Side-chain recognition between a minibinder and a site-specific integrase

The target, from a site-specific integrase of Enterobacterales: KPPSPEALYLSGLSQTLRQYTTAYLEHLTATNHSPRTVEGYGERLRPFVTWCEERGLTQAAQVSLAVLEAYQRHLHGYRKADGKPLAQGGQLNRLTAIRMLFRWLL

The starting minibinder: MLGLSSDERYRRVRSRLSPEAAEAFDEFVEVAEAPDADLDELARRADRLADVMTPEEAREVLSMELVFAALELRRR

Backbone model:
Amino acid sequence: KPPSPEALYLSGLSQTLRQYTTAYLEHLTATNHSPRTVEGYGERLRPFVTWCEERGLTQAAQVSLAVLEAYQRHLHGYRKADGKPLAQGGQLNRLTAIRMLFRWLL
Amino acid sequence: MLGLSSDERYRRVRSRLSPEAAEAFDEFVEVAEAPDADLDELARRADRLADVMTPEEAREVLSMELVFAALELRRR
Repeated sequence: KPPSPEALYLSGLSQTLRQYTTAYLEHLTATNHSPRTVEGYGERLRPFVTWCEERGLTQAAQVSLAVLEAYQRHLHGYRKADGKPLAQGGQLNRLTAIRMLFRWLL
Repeated sequence: MLGLSSDERYRRVRSRLSPEAAEAFDEFVEVAEAPDADLDELARRADRLADVMTPEEAREVLSMELVFAALELRRR
């Protein structure tokens, strides 16, 4: 099994935000989280990573409070395929997933 | 402006919530801060919190969650 992204990050090896996110989801799988939880976190985190990549933010160190504020504004304005906005709970859950990712990494 | 500690910001946000929303927010934060945060329970707590908040209260709570996430980003 590959080393955890926490171990890679602590060793000073640089990986992209997407690589760390993938490793986090693998970590959740390996630590007895239900498949539904892991899938849910993937659904919350991958759009954040894609949004960052579209803006040239490929490295975890590039994610700042300003980036998170911009992402929150993006979520507030986001409309689903049915035209409806994300509920406040959905917005909260997405921000919290980002929080948990960075807690694990750092 | 001199920054508030995360504890002071939490108390300030909390003071702006109705008793029901404040209780739900405390429960959400407690689950989030647990050493092995139960991610399913955390999502349920977030949904419960969202159910009891006004739009103004939700803005405060989301703002606080941004602060919590930013604290994880840095350090120095």

The site is mostly helical. Target residues Leu92, Leu95, Thr96 and Met100 offer a largely nonpolar surface, with Gln88 and Asn93 toward one end and Arg99, Phe102 and Arg103 toward the other. All structures and effects described here are computed and may not reflect real binding.

Each candidate makes one substitution in the parent sequence, the best binder design so far. Binder residues are spelled out, and three-letter names belong to the target.

1. Aspartate 47, which hydrogen-bonds to Asn93, is changed to tyrosine. Against the parent sequence, predicted binding is about the same. The ring lies against Gly89, Gly90 and Asn93, perhaps replacing the lost bond with surface contact. Aspartate stays.

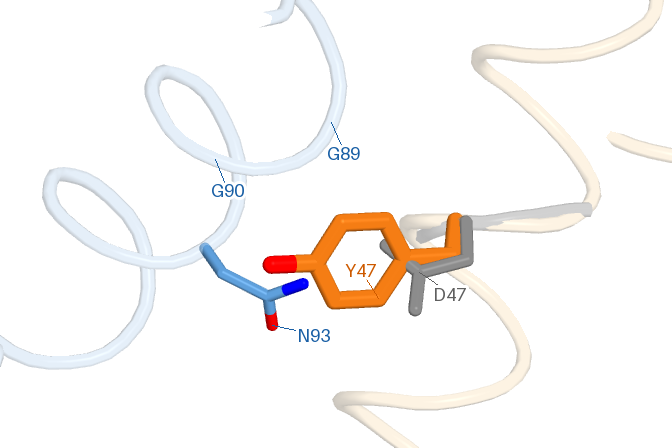
Aspartate 47 to tyrosine beside Gly89, Gly90 and Asn93, with the old side chain gray, the new one orange and target residues blue. Throughout, dashed lines are the polar contacts of just the one model drawn; the text follows the consensus of the predictions, so the two can differ.

2. Leucine 73 to isoleucine alters a contact with Val63, Ser64 and Phe102. Modelled binding is essentially unaffected. The isomer keeps Val63 and Phe102 and exchanges Ser64 for Leu68, so this greasy patch seems to accept either shape. Leucine is retained.

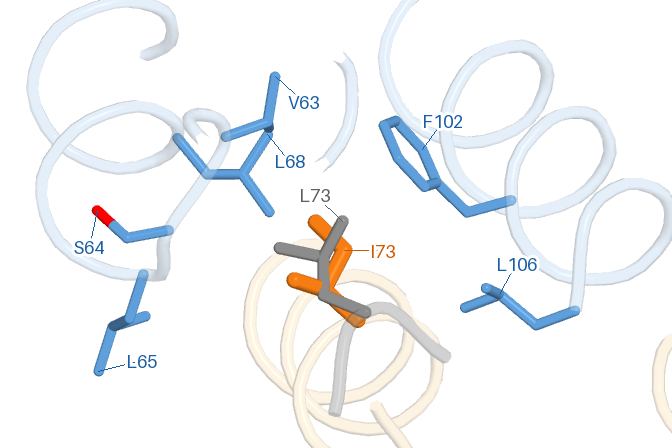
Leucine 73 to isoleucine near Val63, Ser64, Leu68 and Phe102.

3. Alanine 46, resting on Leu92, becomes aspartate. Expected affinity shows no real departure from the parent, which stands. The carboxylate hydrogen-bonds to Thr96, possibly offsetting the cost of a charge beside Leu92.

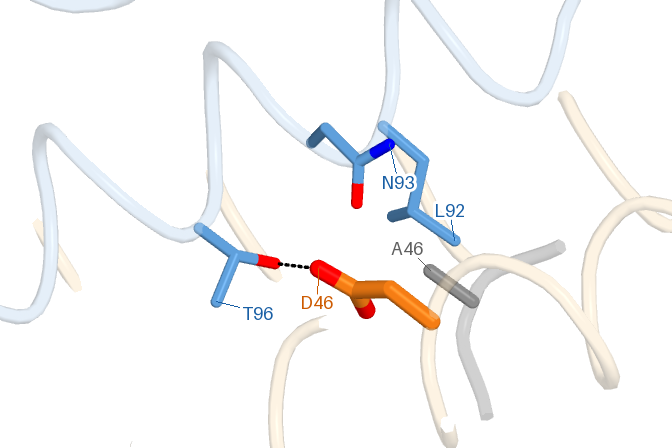
Alanine 46 to aspartate with Leu92, Asn93 and Thr96.

4. Valine 61 to tryptophan enlarges another contact with Leu92. The substitution is predicted to weaken binding greatly and is dropped. The indole finds no new partner, while phenylalanine 28 and glutamate 65 lose touch with Leu92. Its bulk probably crowds a space suited to valine.

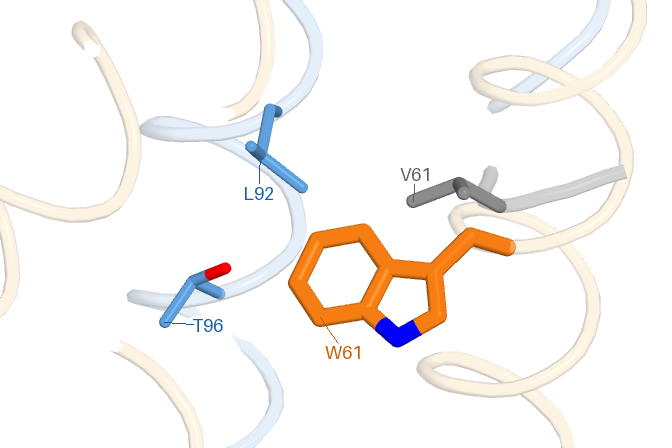
Valine 61 to tryptophan beside Leu92 and Thr96.

5. Alanine 46, on Leu92, now becomes phenylalanine. This variant is computed to be a weaker binder and is set aside. The ring reaches Gly89 and Asn93 as well as Leu92, but more contact need not mean better fit. Since aspartate is tolerated, size is the likely difficulty.

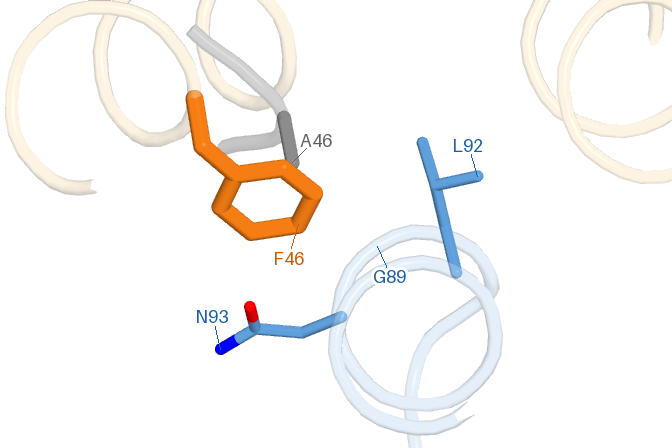
Alanine 46 to phenylalanine against Gly89, Leu92 and Asn93.

6. Phenylalanine 68, lying against Arg99, is replaced by methionine. The model predicts a better binder, and this becomes the parent sequence. Methionine keeps the contact, and tyrosine 10 gains a hydrogen bond to Arg99. A flexible chain may accommodate the arginine more easily than a rigid ring does.

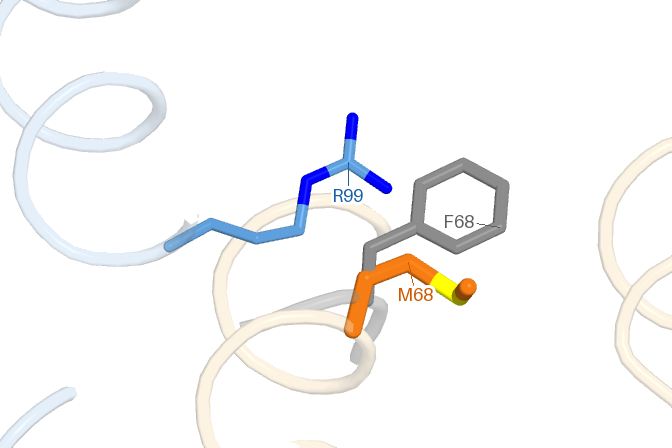
Phenylalanine 68 to methionine beside Arg99.

7. Phenylalanine 28 to glycine removes a ring that touches Thr96. Predicted binding is worse, so the ring stays. Glycine makes no lasting contact, and leucine 42 also loses Thr96. The ring probably supports the surrounding packing, and glycine may also loosen the helix.

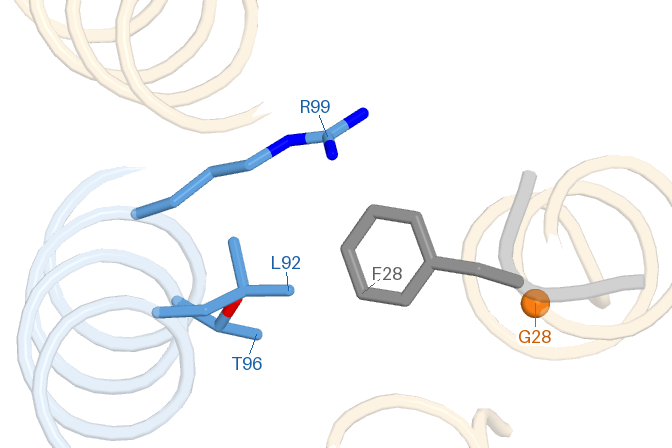
Phenylalanine 28 to glycine near Leu92, Thr96 and Arg99.

8. Leucine 66, nestled among Leu68, Glu69, Gln72 and Leu95, becomes aspartate. Expected affinity falls far below that of the parent, which is kept. Aspartate holds no steady contact and the binder shifts position. A short, charged group likely suits neither the target's leucines nor its acidic Glu69.

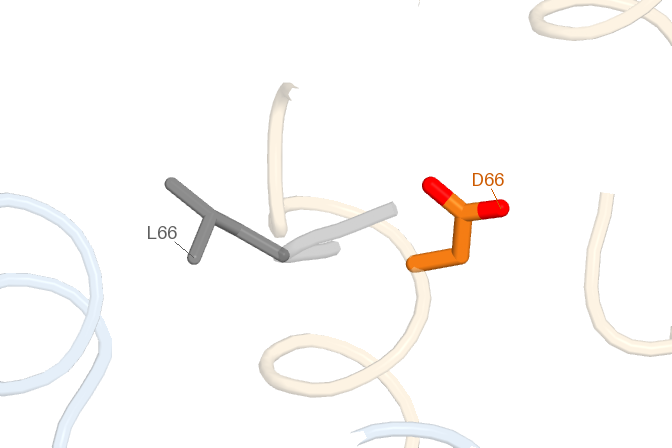
Leucine 66 to aspartate, with the parent overlaid on the candidate's pose and no target residues drawn.

9. Alanine 43, whose backbone hydrogen-bonds to Asn93, is changed to tyrosine. The computation leaves binding about unchanged, and alanine remains. The ring meets Arg44 and Asn93, but aspartate 47 loses its bond to Asn93, suggesting an even trade.

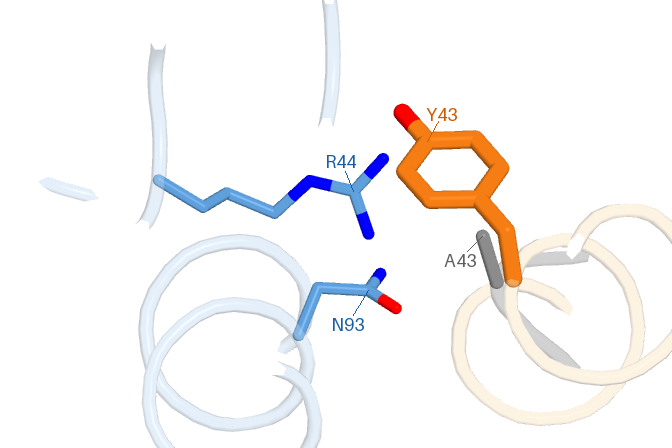
Alanine 43 to tyrosine with Arg44 and Asn93.

10. Leucine 39 to tyrosine alters a contact with Leu28, His33, Tyr41 and Met100. The variant is a weaker binder in the model and is not kept. Tyrosine forms hydrogen bonds to Thr37, Arg44 and Asn93 but leaves Leu28, His33 and Met100. The polar gains apparently do not repay the lost hydrophobic packing.

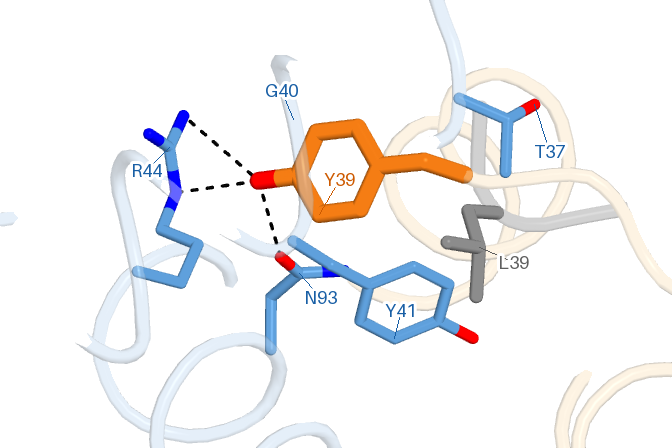
Leucine 39 to tyrosine near Thr37, Tyr41, Arg44 and Asn93, with the parent overlaid on the candidate's pose.

11. Alanine 43, with its backbone bond to Asn93, next becomes asparagine. Predicted binding is much as before, and the parent stands. The amide hydrogen-bonds to Arg44 instead. As with tyrosine, reaching this arginine seems to bring no net benefit.

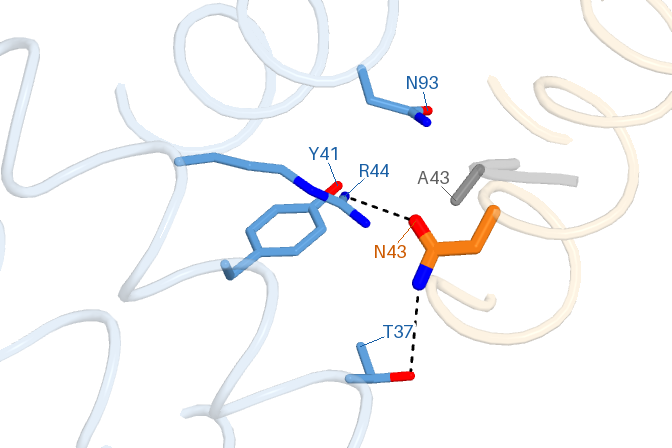
Alanine 43 to asparagine among Thr37, Tyr41, Arg44 and Asn93.

12. Methionine 53, a loop residue that only grazes Gln88, is replaced by leucine. Modelled binding is better, and the substitution is carried forward. The residue now makes a backbone hydrogen bond to Gln88. Leucine cannot form such a bond with its side chain, so it may help by settling the loop.

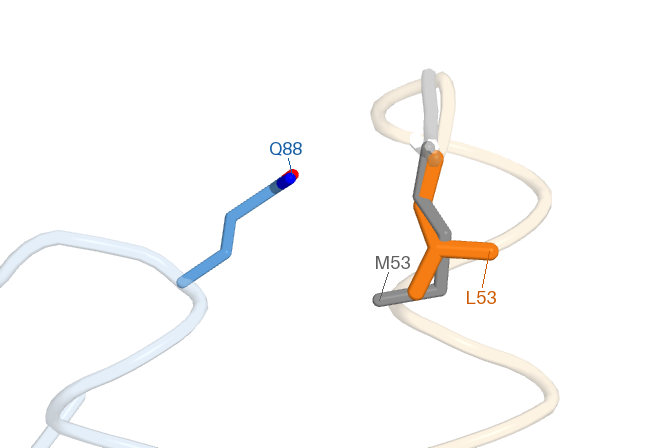
Methionine 53 to leucine beside Gln88.

13. Glutamate 72 lies against Phe102 and Arg103 and forms a salt bridge with the latter; it becomes tyrosine. Expected affinity stays level with the parent, and glutamate is retained. The ring keeps both neighbors and adds Leu106, so broader packing may substitute for the ion pair.

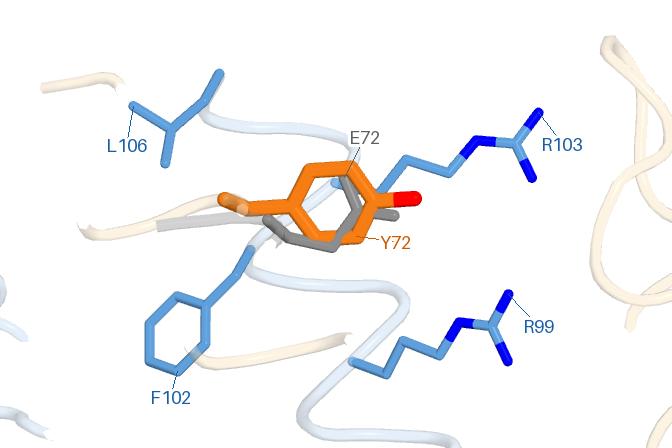
Glutamate 72 to tyrosine with Arg99, Phe102, Arg103 and Leu106.

14. Glutamate 72 to aspartate shortens the same partner of Phe102 and Arg103. This is predicted to weaken binding and is discarded. Aspartate touches both but forms no salt bridge and, unlike tyrosine, adds no packing. Reach appears to matter more than charge alone.

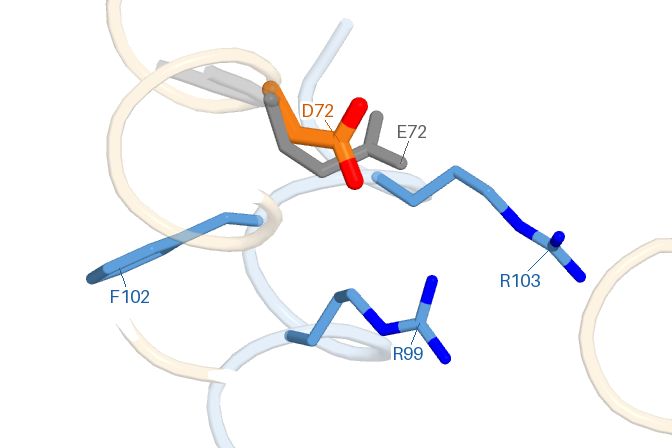
Glutamate 72 to aspartate near Arg99, Phe102 and Arg103.

15. Leucine 62, in contact with Gln72, Gln91, Leu92 and Leu95, becomes methionine. The variant is computed to be a stronger binder and takes over as parent. Methionine exchanges Gln72 for Gln88, and valine 67 gains contact with Leu65. The longer, unbranched chain may follow this surface more closely.

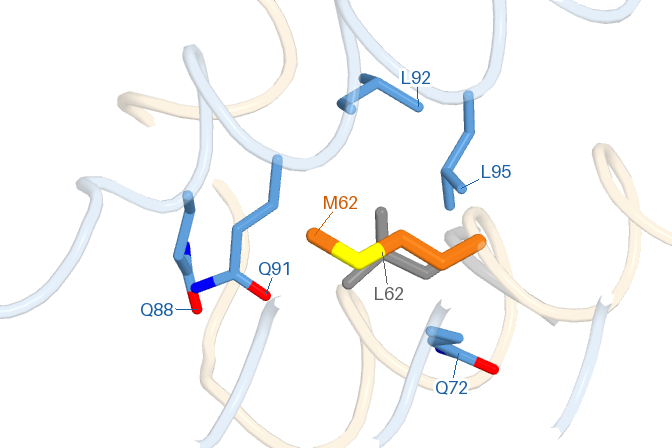
Leucine 62 to methionine among Gln72, Gln88, Gln91, Leu92 and Leu95.

16. Alanine 32, bonded through its backbone to Arg103, is changed to glycine. Predicted binding is about equal, and alanine stays. The hydrogen bond survives, as it needs no side chain. Tyrosine 10 loses its bond to Arg99, which suggests that this bond alone does not explain candidate 6.

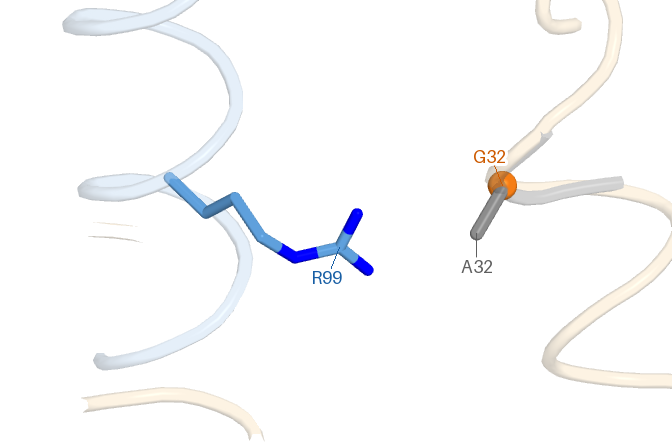
Alanine 32 to glycine, shown with Arg99.

17. Methionine 62 to tyrosine puts a ring against Gln88, Gln91, Leu92 and Leu95. Modelled binding is largely unaffected, so methionine remains. Tyrosine keeps the last three, regains Gln72 and hydrogen-bonds to the backbone of Gln88. Both residues reach Gln88, which may be their shared advantage over leucine.

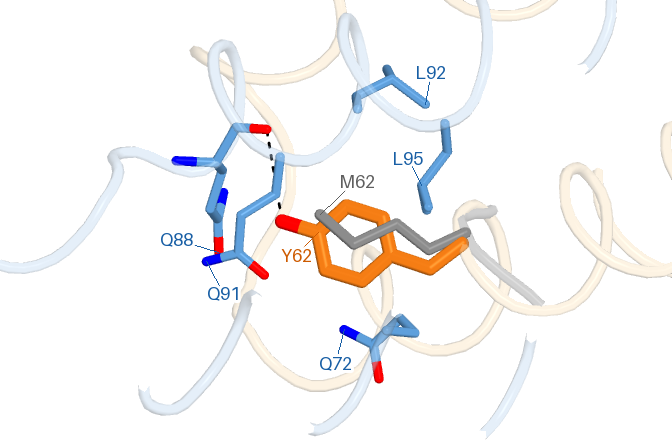
Methionine 62 to tyrosine with Gln72, Gln88, Gln91, Leu92 and Leu95.

18. Glutamate 33, which forms salt bridges with Arg99 and Arg103, becomes glutamine. Expected affinity hardly moves, and the parent is kept. Glutamine only brushes Arg103, while the backbone of alanine 34 gains a hydrogen bond to that arginine. The salt bridges seem dispensable, perhaps because other acidic groups also serve these arginines.

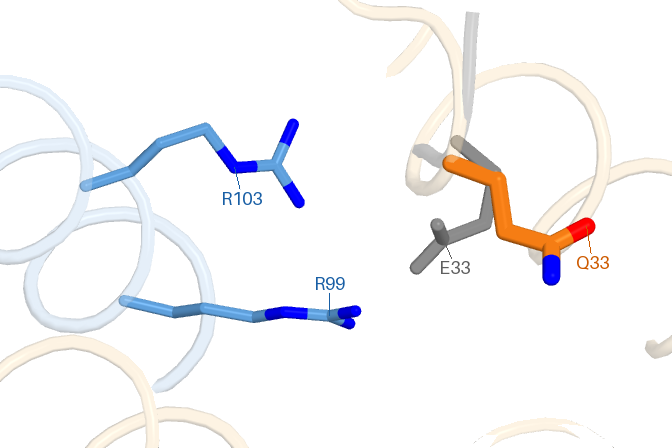
Glutamate 33 to glutamine beside Arg99 and Arg103.

19. Glutamate 65, hydrogen-bonded to Thr96 and ion-paired with Arg99, is changed to lysine. The substitution is predicted to weaken binding and is not adopted. Lysine touches Thr96 but brings positive charge close to Arg99, and methionine 68 loses its contact there. Repulsion in place of attraction is the likely cause.

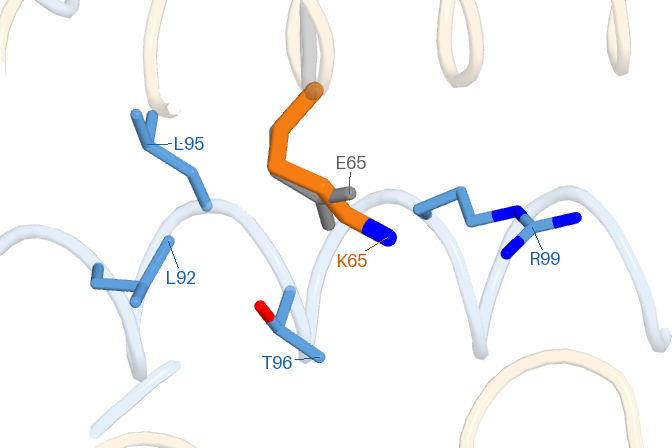
Glutamate 65 to lysine near Leu92, Leu95, Thr96 and Arg99.

The best design is candidate 15, which combines phenylalanine 68 to methionine, methionine 53 to leucine and leucine 62 to methionine. It is predicted to bind far better than the starting design, with a confidently modelled interface.

Its sequence: MLGLSSDERYRRVRSRLSPEAAEAFDEFVEVAEAPDADLDELARRADRLADVLTPEEAREVMSMELVMAALELRRR

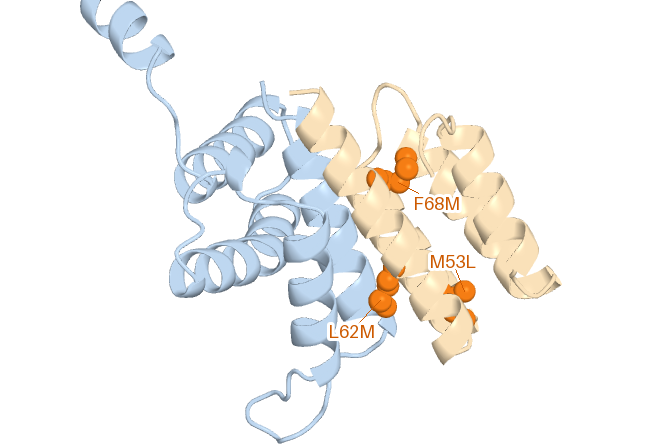
The final complex, with the target pale blue, the binder pale orange and side chains that differ from the start as orange spheres.

The predictions favor a binder anchored by well-fitted hydrophobic side chains: leucine 66 against Leu68 and Leu95, leucine 39 against Leu28, Tyr41 and Met100, and phenylalanine 28 over Thr96. Beside Leu92 they favor compact residues at binder positions 46 and 61. Toward Gln88 they prefer leucine at 53 and a long side chain, methionine or tyrosine, at 62. Around the arginines they favor methionine over phenylalanine at 68, glutamate over lysine at 65, and a residue with the reach of glutamate or tyrosine at 72. Binder positions 32, 33, 43, 47 and 73 tolerate the substitutions tried.

In these models, the changes to avoid are large rings at 46 or 61, an acid at 66, positive charge at 65, shortened side chains at 28 or 72, and trading the hydrophobic packing at 39 for hydrogen bonds.